# Editing an antibody Fv against a NIPSNAP domain-containing protein

The binder covered a largely helical surface of its target, a NIPSNAP domain-containing protein, where charged side chains lay among hydrophobic patches next to a stretch of strand.

Target sequence: MFYRRKHYIIKSSFIETFNDHFNNTNLPNQLKHGSRLVGRWMRDQKDGTTEVFAIWEYDHYEDYIAIETQIKNDRAHVARIKDWYELHGGRDHVLSEYILEVKNEALEDTVSK

Starting Fv: VH: QVQLQESGPGLVKPSETLSLTCTVSGFSVSLYELHWVRQAPGKGLEWLGVIETDGLTFYNTPFTSRLTISVDTSKNQFSLKLSSVTAADTAVYYCARDDYGVLEHWGQGTLVTVSS VL: EIVLTQSPDFQSVTPKEKVTITCRASQSVHSYLHWYQQKPDQSPKLLIKHVSELQSGIPSRFSGSGSGTDFTLTINSLEAEDAATYYCQQDLDYPYTFGQGTKLEIK

Computed backbone of the complex, before any changes:
Amino acid sequence: MFYRRKHYIIKSSFIETFNDHFNNTNLPNQLKHGSRLVGRWMRDQKDGTTEVFAIWEYDHYEDYIAIETQIKNDRAHVARIKDWYELHGGRDHVLSEYILEVKNEALEDTVSK
Amino acid sequence: QVQLQESGPGLVKPSETLSLTCTVSGFSVSLYELHWVRQAPGKGLEWLGVIETDGLTFYNTPFTSRLTISVDTSKNQFSLKLSSVTAADTAVYYCARDDYGVLEHWGQGTLVTVSS
Amino acid sequence: EIVLTQSPDFQSVTPKEKVTITCRASQSVHSYLHWYQQKPDQSPKLLIKHVSELQSGIPSRFSGSGSGTDFTLTINSLEAEDAATYYCQQDLDYPYTFGQGTKLEIK
């Protein structure tokens, strides 16, 4: 098993837009290409930002790499991502004003079974 | 203002590791896809590889065993390491920022000469 | 790997002439084709993205056309400052690839 955590700091005024994008665009595409979602959660940080993170699981690291390669080659999905950014003022605008931090971190499983 | 600047040794000995840093301003290295491109003297542009926002790297086929691209978010920098260099690795090295697959912003380039 | 072949490799031109540079891809790249200008001792500069989208600050004498495998960069009235090497580039697939370049010289 390979696990990764995708972690975001989002301006709280954008959180509905951000979560709608995940549910309508990113999640279906990840599932289509074979990723498995363990869960996705958010927490209001009480400073005008909201923390969002998701945990993804794969049989092996190589499966994760193959899936990400398939996603990059999915030109219809890439176009939907571009259109979403443009709808919200362009990628530079979204990444300077709304999506403030992004991390992707490999995780070690500590629970044997 | 988006700016990128390469830095590193201009002279590297054969068989050693070429190591370059790109320092950026006007954006966070963690939020954009970041590329290295090189150009041998009198030759065309050669794409070396990319590090994506999820930390994945993709390298051009001839370099998969020798090239490492990494990010240091605390310094707002990303770097290139190319191991086991030869005279064929003498080139101007550019860092560049991706915008939807388009290399819109480039550094000024730094010449690295591989010579004994 | 997607190979981009430019034509011509080199051209010597006089000011005010119309210049056409072609880029042919080894397989369809749809509209994922971009053009760069590189002057001596300078980094590449993006001219046109997605076949025909002119970058801000680029003179309107530059234009791009084509689709699929055949693309064209046109300079409608060449100026002396346009002496440079021009590259096409595709981003449909990794590895990103560039054409071999077309060098324009001005008399």

Nothing was measured in a laboratory: all structures and outcomes were computed predictions. Binder residues are marked HC (heavy chain) or LC (light chain), unmarked residues belong to the target, and numbering is sequential along each chain. Each mutant was made from and compared with the reference, the best design so far, and only improvements were carried forward.

## HC E33Y and LC D93R

The predicted consequence of HC E33Y and LC D93R for complex formation was a large loss. HC Glu33 had formed a salt bridge with Arg91, which tyrosine cannot do, while LC Asp93 had only grazed Asn73. The mutant could not be placed reliably, leaving the cause uncertain.

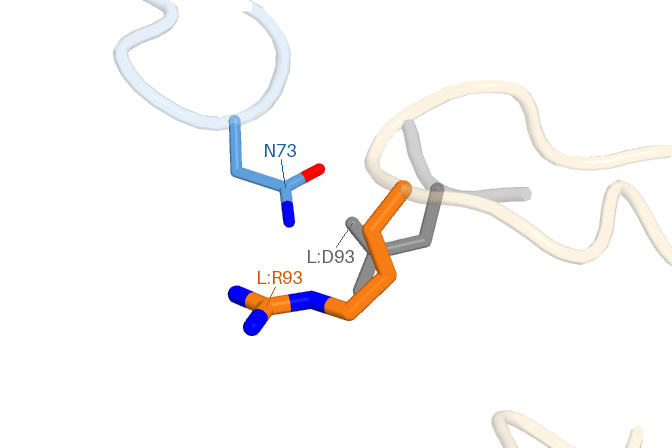
LC D93R near Asn73, with the old side chain gray, the new one orange and the target blue. Each close-up shows one of several predicted models, with close polar atoms joined by dashes; the text goes by what most predictions agree on, which may be fewer bonds.

## HC S30Y, D54T and D99T

Together, HC S30Y, D54T and D99T severely impaired predicted binding. HC Ser30 had brushed Val102, HC Asp54 had contacted Asn104 near Glu68, and HC Asp99 had lain close to Asp92. Removing these acids might have eased repulsion, but no dependable structure emerged to explain the loss.

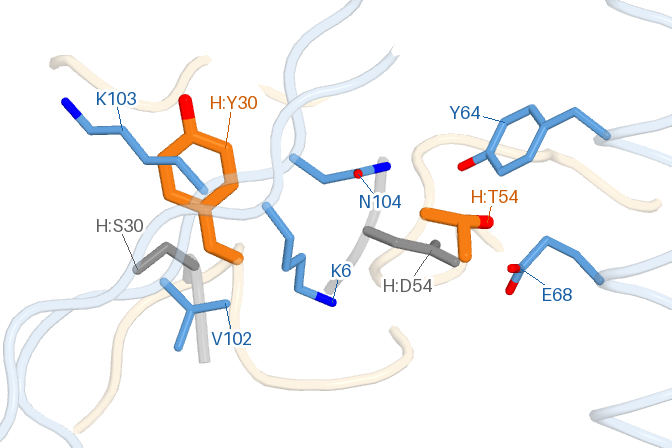
HC D54T and S30Y with Glu68, Val102 and Asn104.

## HC L31Y and E52L

Once HC L31Y and E52L were in place, the binder was predicted to bind more loosely. HC Leu31 had rested against Leu95 and Leu100 through Val102, and HC Glu52 had paired with Lys72. Crowding or the lost charge may have mattered, although the mutant's placement was uncertain.

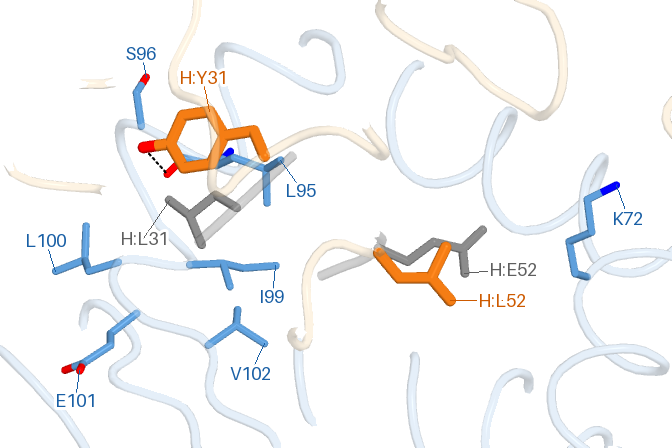
HC L31Y and E52L with Lys72, Leu95 and Val102.

## HC S28R and T53D

What HC S28R and T53D did was greatly boost predicted binding. HC Ser28 had lacked a steady partner, whereas the longer arginine reached from CDR-H1 to hydrogen-bond with the Leu100 backbone. In CDR-H2, HC Asp53 turned a glancing contact with Arg91 into a salt bridge. Either could have contributed, and both entered the reference.

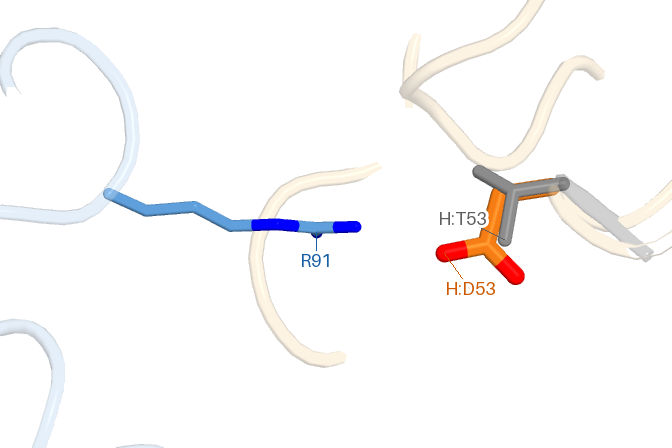
HC T53D beside Arg91.

## HC L31N and F58I

When HC L31N and F58I were introduced, predicted binding was greatly weakened. HC Asn31 kept the leucine's contacts with Arg91 and Leu95 but lost Val102, while HC Ile58 lay against Ile65 instead of grazing Thr69. The binder shifted, gaining a salt bridge to Lys6 but breaking that between HC Glu33 and Arg91.

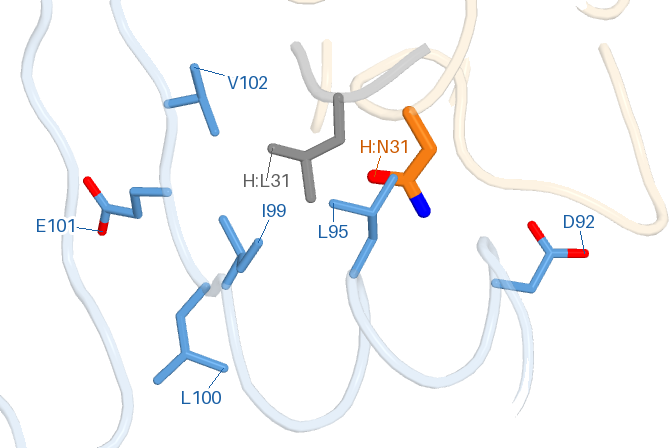
HC L31N with Leu95 and Val102.

## HC S30N, D54T and L56V

For HC S30N, D54T and L56V, the computed consequence was a gain in binding. HC Asn30 hydrogen-bonded to the backbone of Val102, which serine had scarcely reached. HC Thr54 kept a backbone hydrogen bond with Asn104 while removing a charge near Glu68, plausibly easing repulsion. The smaller HC Val56 retained Tyr64 and Ile65 but not Glu68. Although HC Asp53 lost its bridge to Arg91, this mutant became the reference.

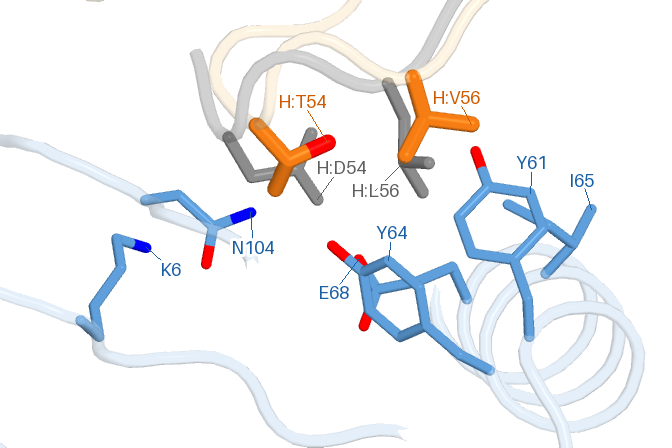
HC L56V and D54T with Tyr64, Ile65, Glu68 and Asn104.

## HC L31T and E52Y

HC L31T and E52Y merited attention because they improved predicted binding. HC Glu52, by now close to the like-charged Glu68, gave way to a ring lying against Glu68 and Lys72, probably exchanging repulsion for packing. HC Thr54 also gained a hydrogen bond to Glu68. HC Thr31 kept Arg91 and Leu95 and lost Val102, as asparagine had, so that contact appeared dispensable. Both edits were retained.

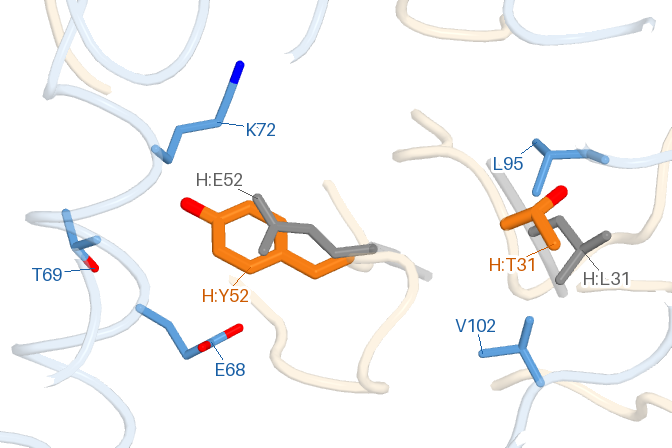
HC L31T and E52Y with Glu68, Lys72 and Leu95.

## HC Y52N and G101Q

Once it carried HC Y52N and G101Q, the binder was expected to bind far more loosely. HC Asn52 merely skimmed Glu68, and LC Asp91 lost its bonds to Arg75. HC Gln101, unlike glycine, reached Lys72 and hydrogen-bonded to its backbone, apparently without compensating.

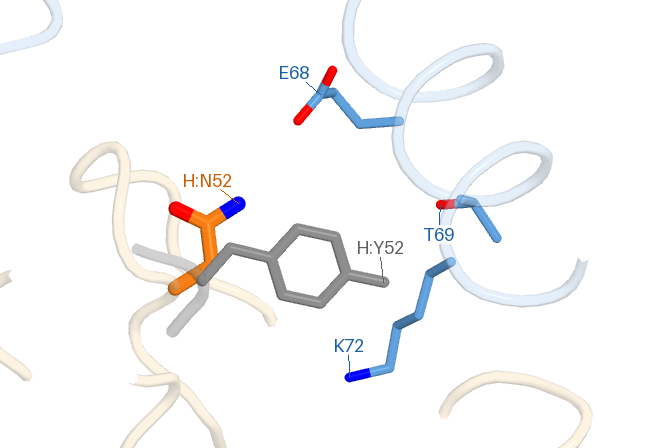
HC Y52N with Glu68, Thr69 and Lys72.

## HC R28H and V56H

In essence, HC R28H and V56H sharply reduced predicted binding. HC Arg28 had by then been bonding to the backbone of Leu95 and Ile99, whereas the shorter histidine only brushed Leu100. HC His56 kept Ile65 and Glu68 but lost valine's contact with Tyr64, and neighbouring CDR-H2 contacts with Glu68 disappeared.

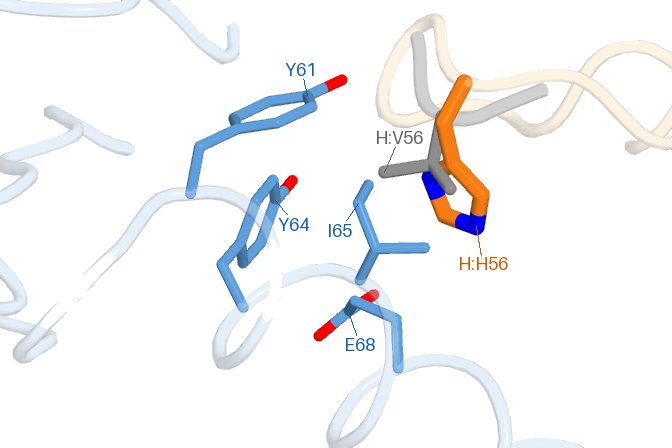
HC V56H with Tyr64, Ile65 and Glu68.

## HC T54V and E104V

Introducing HC T54V and E104V weakened predicted binding. Valine resembles threonine in shape but lacks its hydroxyl, and HC Val54 lost the hydrogen bonds with Glu68 and Asn104. HC position 104 had no steady target contact before or after, making T54V the likelier, though unproven, cause.

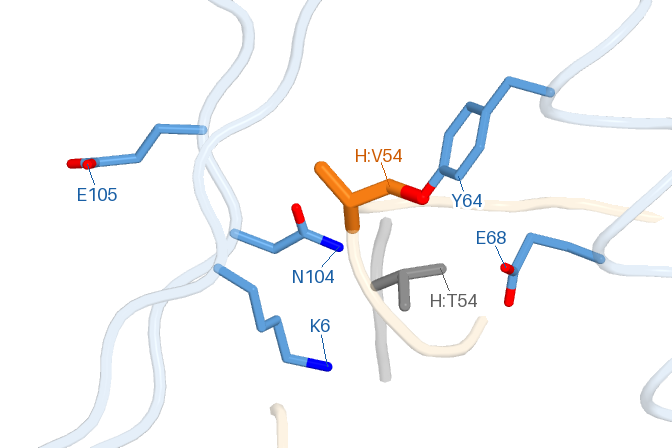
HC T54V with Glu68 and Asn104.

## HC Y32D and V56R

The modelled result of HC Y32D and V56R was a large loss of binding. HC Tyr32 had lain against Arg91 and Leu95 and hydrogen-bonded to Asp92, while HC Val56 had covered Tyr64 and Ile65. An acid beside Asp92 and a charge on a hydrophobic patch could both be unfavourable, but no trustworthy arrangement was obtained.

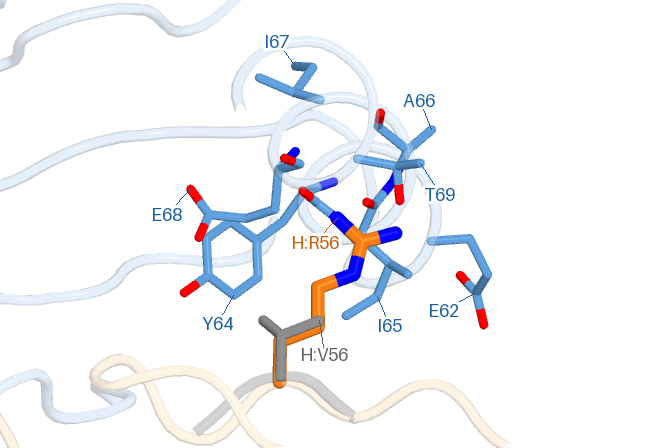
HC V56R laid onto the reference's pose, with Tyr64, Ile65 and Glu68.

## HC R28F and LC D93E

HC R28F and LC D93E were notable for impairing predicted binding. The phenylalanine ring could not donate arginine's hydrogen bonds to the Leu95 and Ile99 backbone and hardly met Leu100. LC Glu93 only exchanged a marginal contact with Asn73 for one with Arg75.

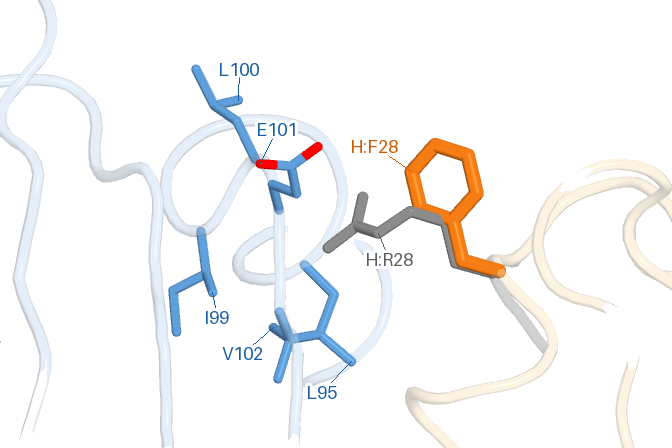
HC R28F with Leu95, Ile99 and Leu100.

## HC R28P and Y32F

With HC R28P and Y32F in place, modelled binding was much looser. HC Pro28 kept none of arginine's contacts. HC Phe32 still lay against Arg91 and Leu95 but, lacking the hydroxyl, lost the bond to Asp92. Packing alone seemed a poor substitute for these CDR-H1 hydrogen bonds.

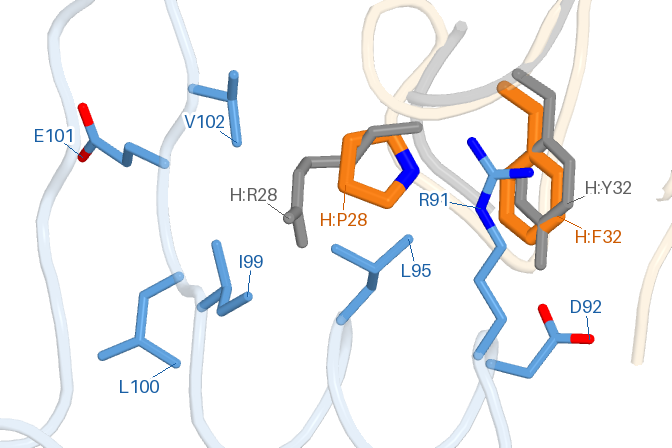
HC Y32F and R28P with Arg91, Asp92, Leu95 and Ile99.

## HC E33D and D98N

The effect of HC E33D and D98N was to strengthen predicted binding. HC Glu33 had lost its Arg91 partner earlier, and the shorter aspartate now formed a salt bridge with Lys72. HC Tyr52 also gained a hydrogen bond to Thr69. HC position 98 made no steady target contact in either form, so its role was unexplained. Both edits joined the reference.

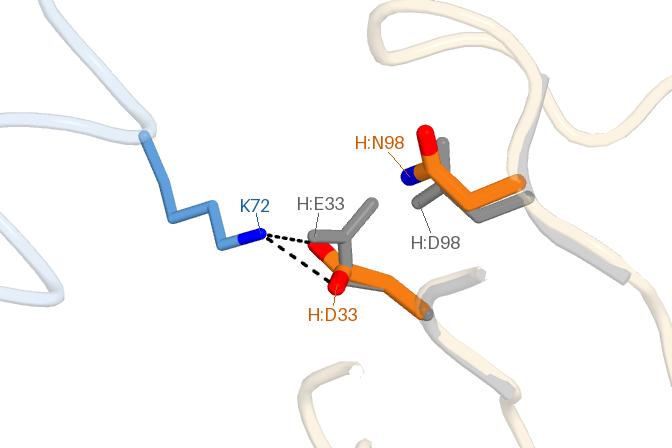
HC E33D and D98N with Lys72.

## HC F58I and G101L

When HC F58I and G101L were introduced, predicted binding improved. Where glycine had offered no side chain, HC Leu101 in CDR-H3 settled against Arg75 and Val78, and adjacent HC Tyr100 gained Ile81, suggesting better hydrophobic burial. HC position 58, previously out of contact, only grazed Ile65 and Thr69. This mutant became the reference.

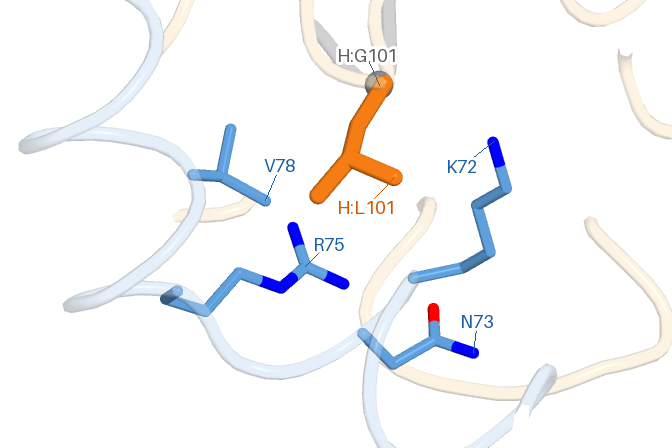
HC G101L with Arg75 and Val78.

## HC Y52E and Y100F

For complex formation, HC Y52E and Y100F meant a large predicted loss. HC Glu52 kept Lys72 but lost Glu68 and Thr69, and neighbouring polar contacts broke. HC Phe100 preserved tyrosine's packing from Val78 to Arg91, which pointed to Y52E without isolating it.

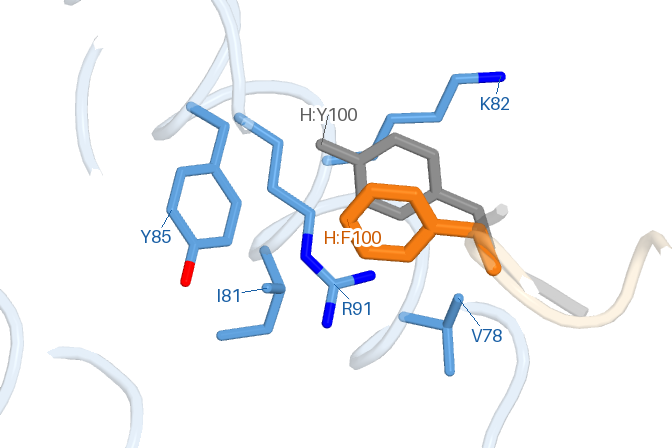
HC Y100F with Val78, Ile81, Lys82, Tyr85 and Arg91.

## The resulting design

The best design combined HC S28R, S30N, L31T, E33D, E52Y, T53D, D54T, L56V, F58I, D98N and G101L with an unchanged LC. Its interface was confidently modelled, and its predicted binding was far better than at the start.

Final Fv: VH: QVQLQESGPGLVKPSETLSLTCTVSGFRVNTYDLHWVRQAPGKGLEWLGVIYDTGVTIYNTPFTSRLTISVDTSKNQFSLKLSSVTAADTAVYYCARNDYLVLEHWGQGTLVTVSS VL: EIVLTQSPDFQSVTPKEKVTITCRASQSVHSYLHWYQQKPDQSPKLLIKHVSELQSGIPSRFSGSGSGTDFTLTINSLEAEDAATYYCQQDLDYPYTFGQGTKLEIK

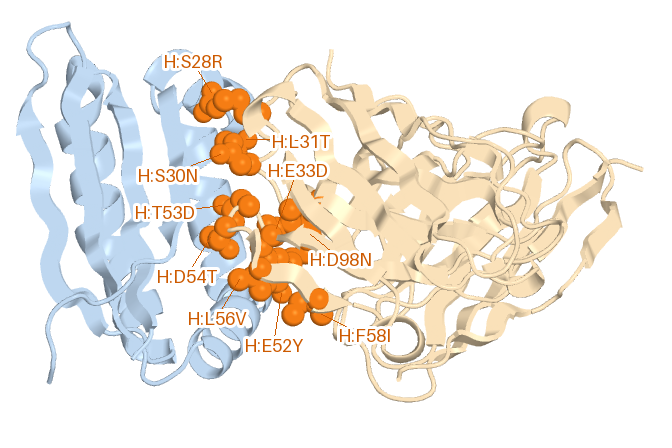
The final complex, target pale blue and binder pale orange, with changed side chains as orange spheres.

Because edits came in groups, preferences at single positions remained inferences. In CDR-H1, the predictions favoured hydrogen-bond donors: HC Arg28 and HC Asn30 for the target backbone at Leu95, Ile99 and Val102, and HC Tyr32 for Asp92, which also paired with HC Arg97. Around Glu68, they favoured the neutral, hydroxyl-bearing HC Tyr52 and HC Thr54, with HC Asp33 and HC Asp53 meeting Lys72. Hydrophobic packing came from HC Val56 on Tyr64 and Ile65 and from HC Tyr100 and HC Leu101 around Val78, while LC Asp91 and LC Tyr32 held Arg75.

The predictions disfavoured mutants that replaced HC Arg28, HC Tyr32 or HC Tyr52, removed the hydroxyl of HC Thr54, or put a large polar side chain at HC position 56.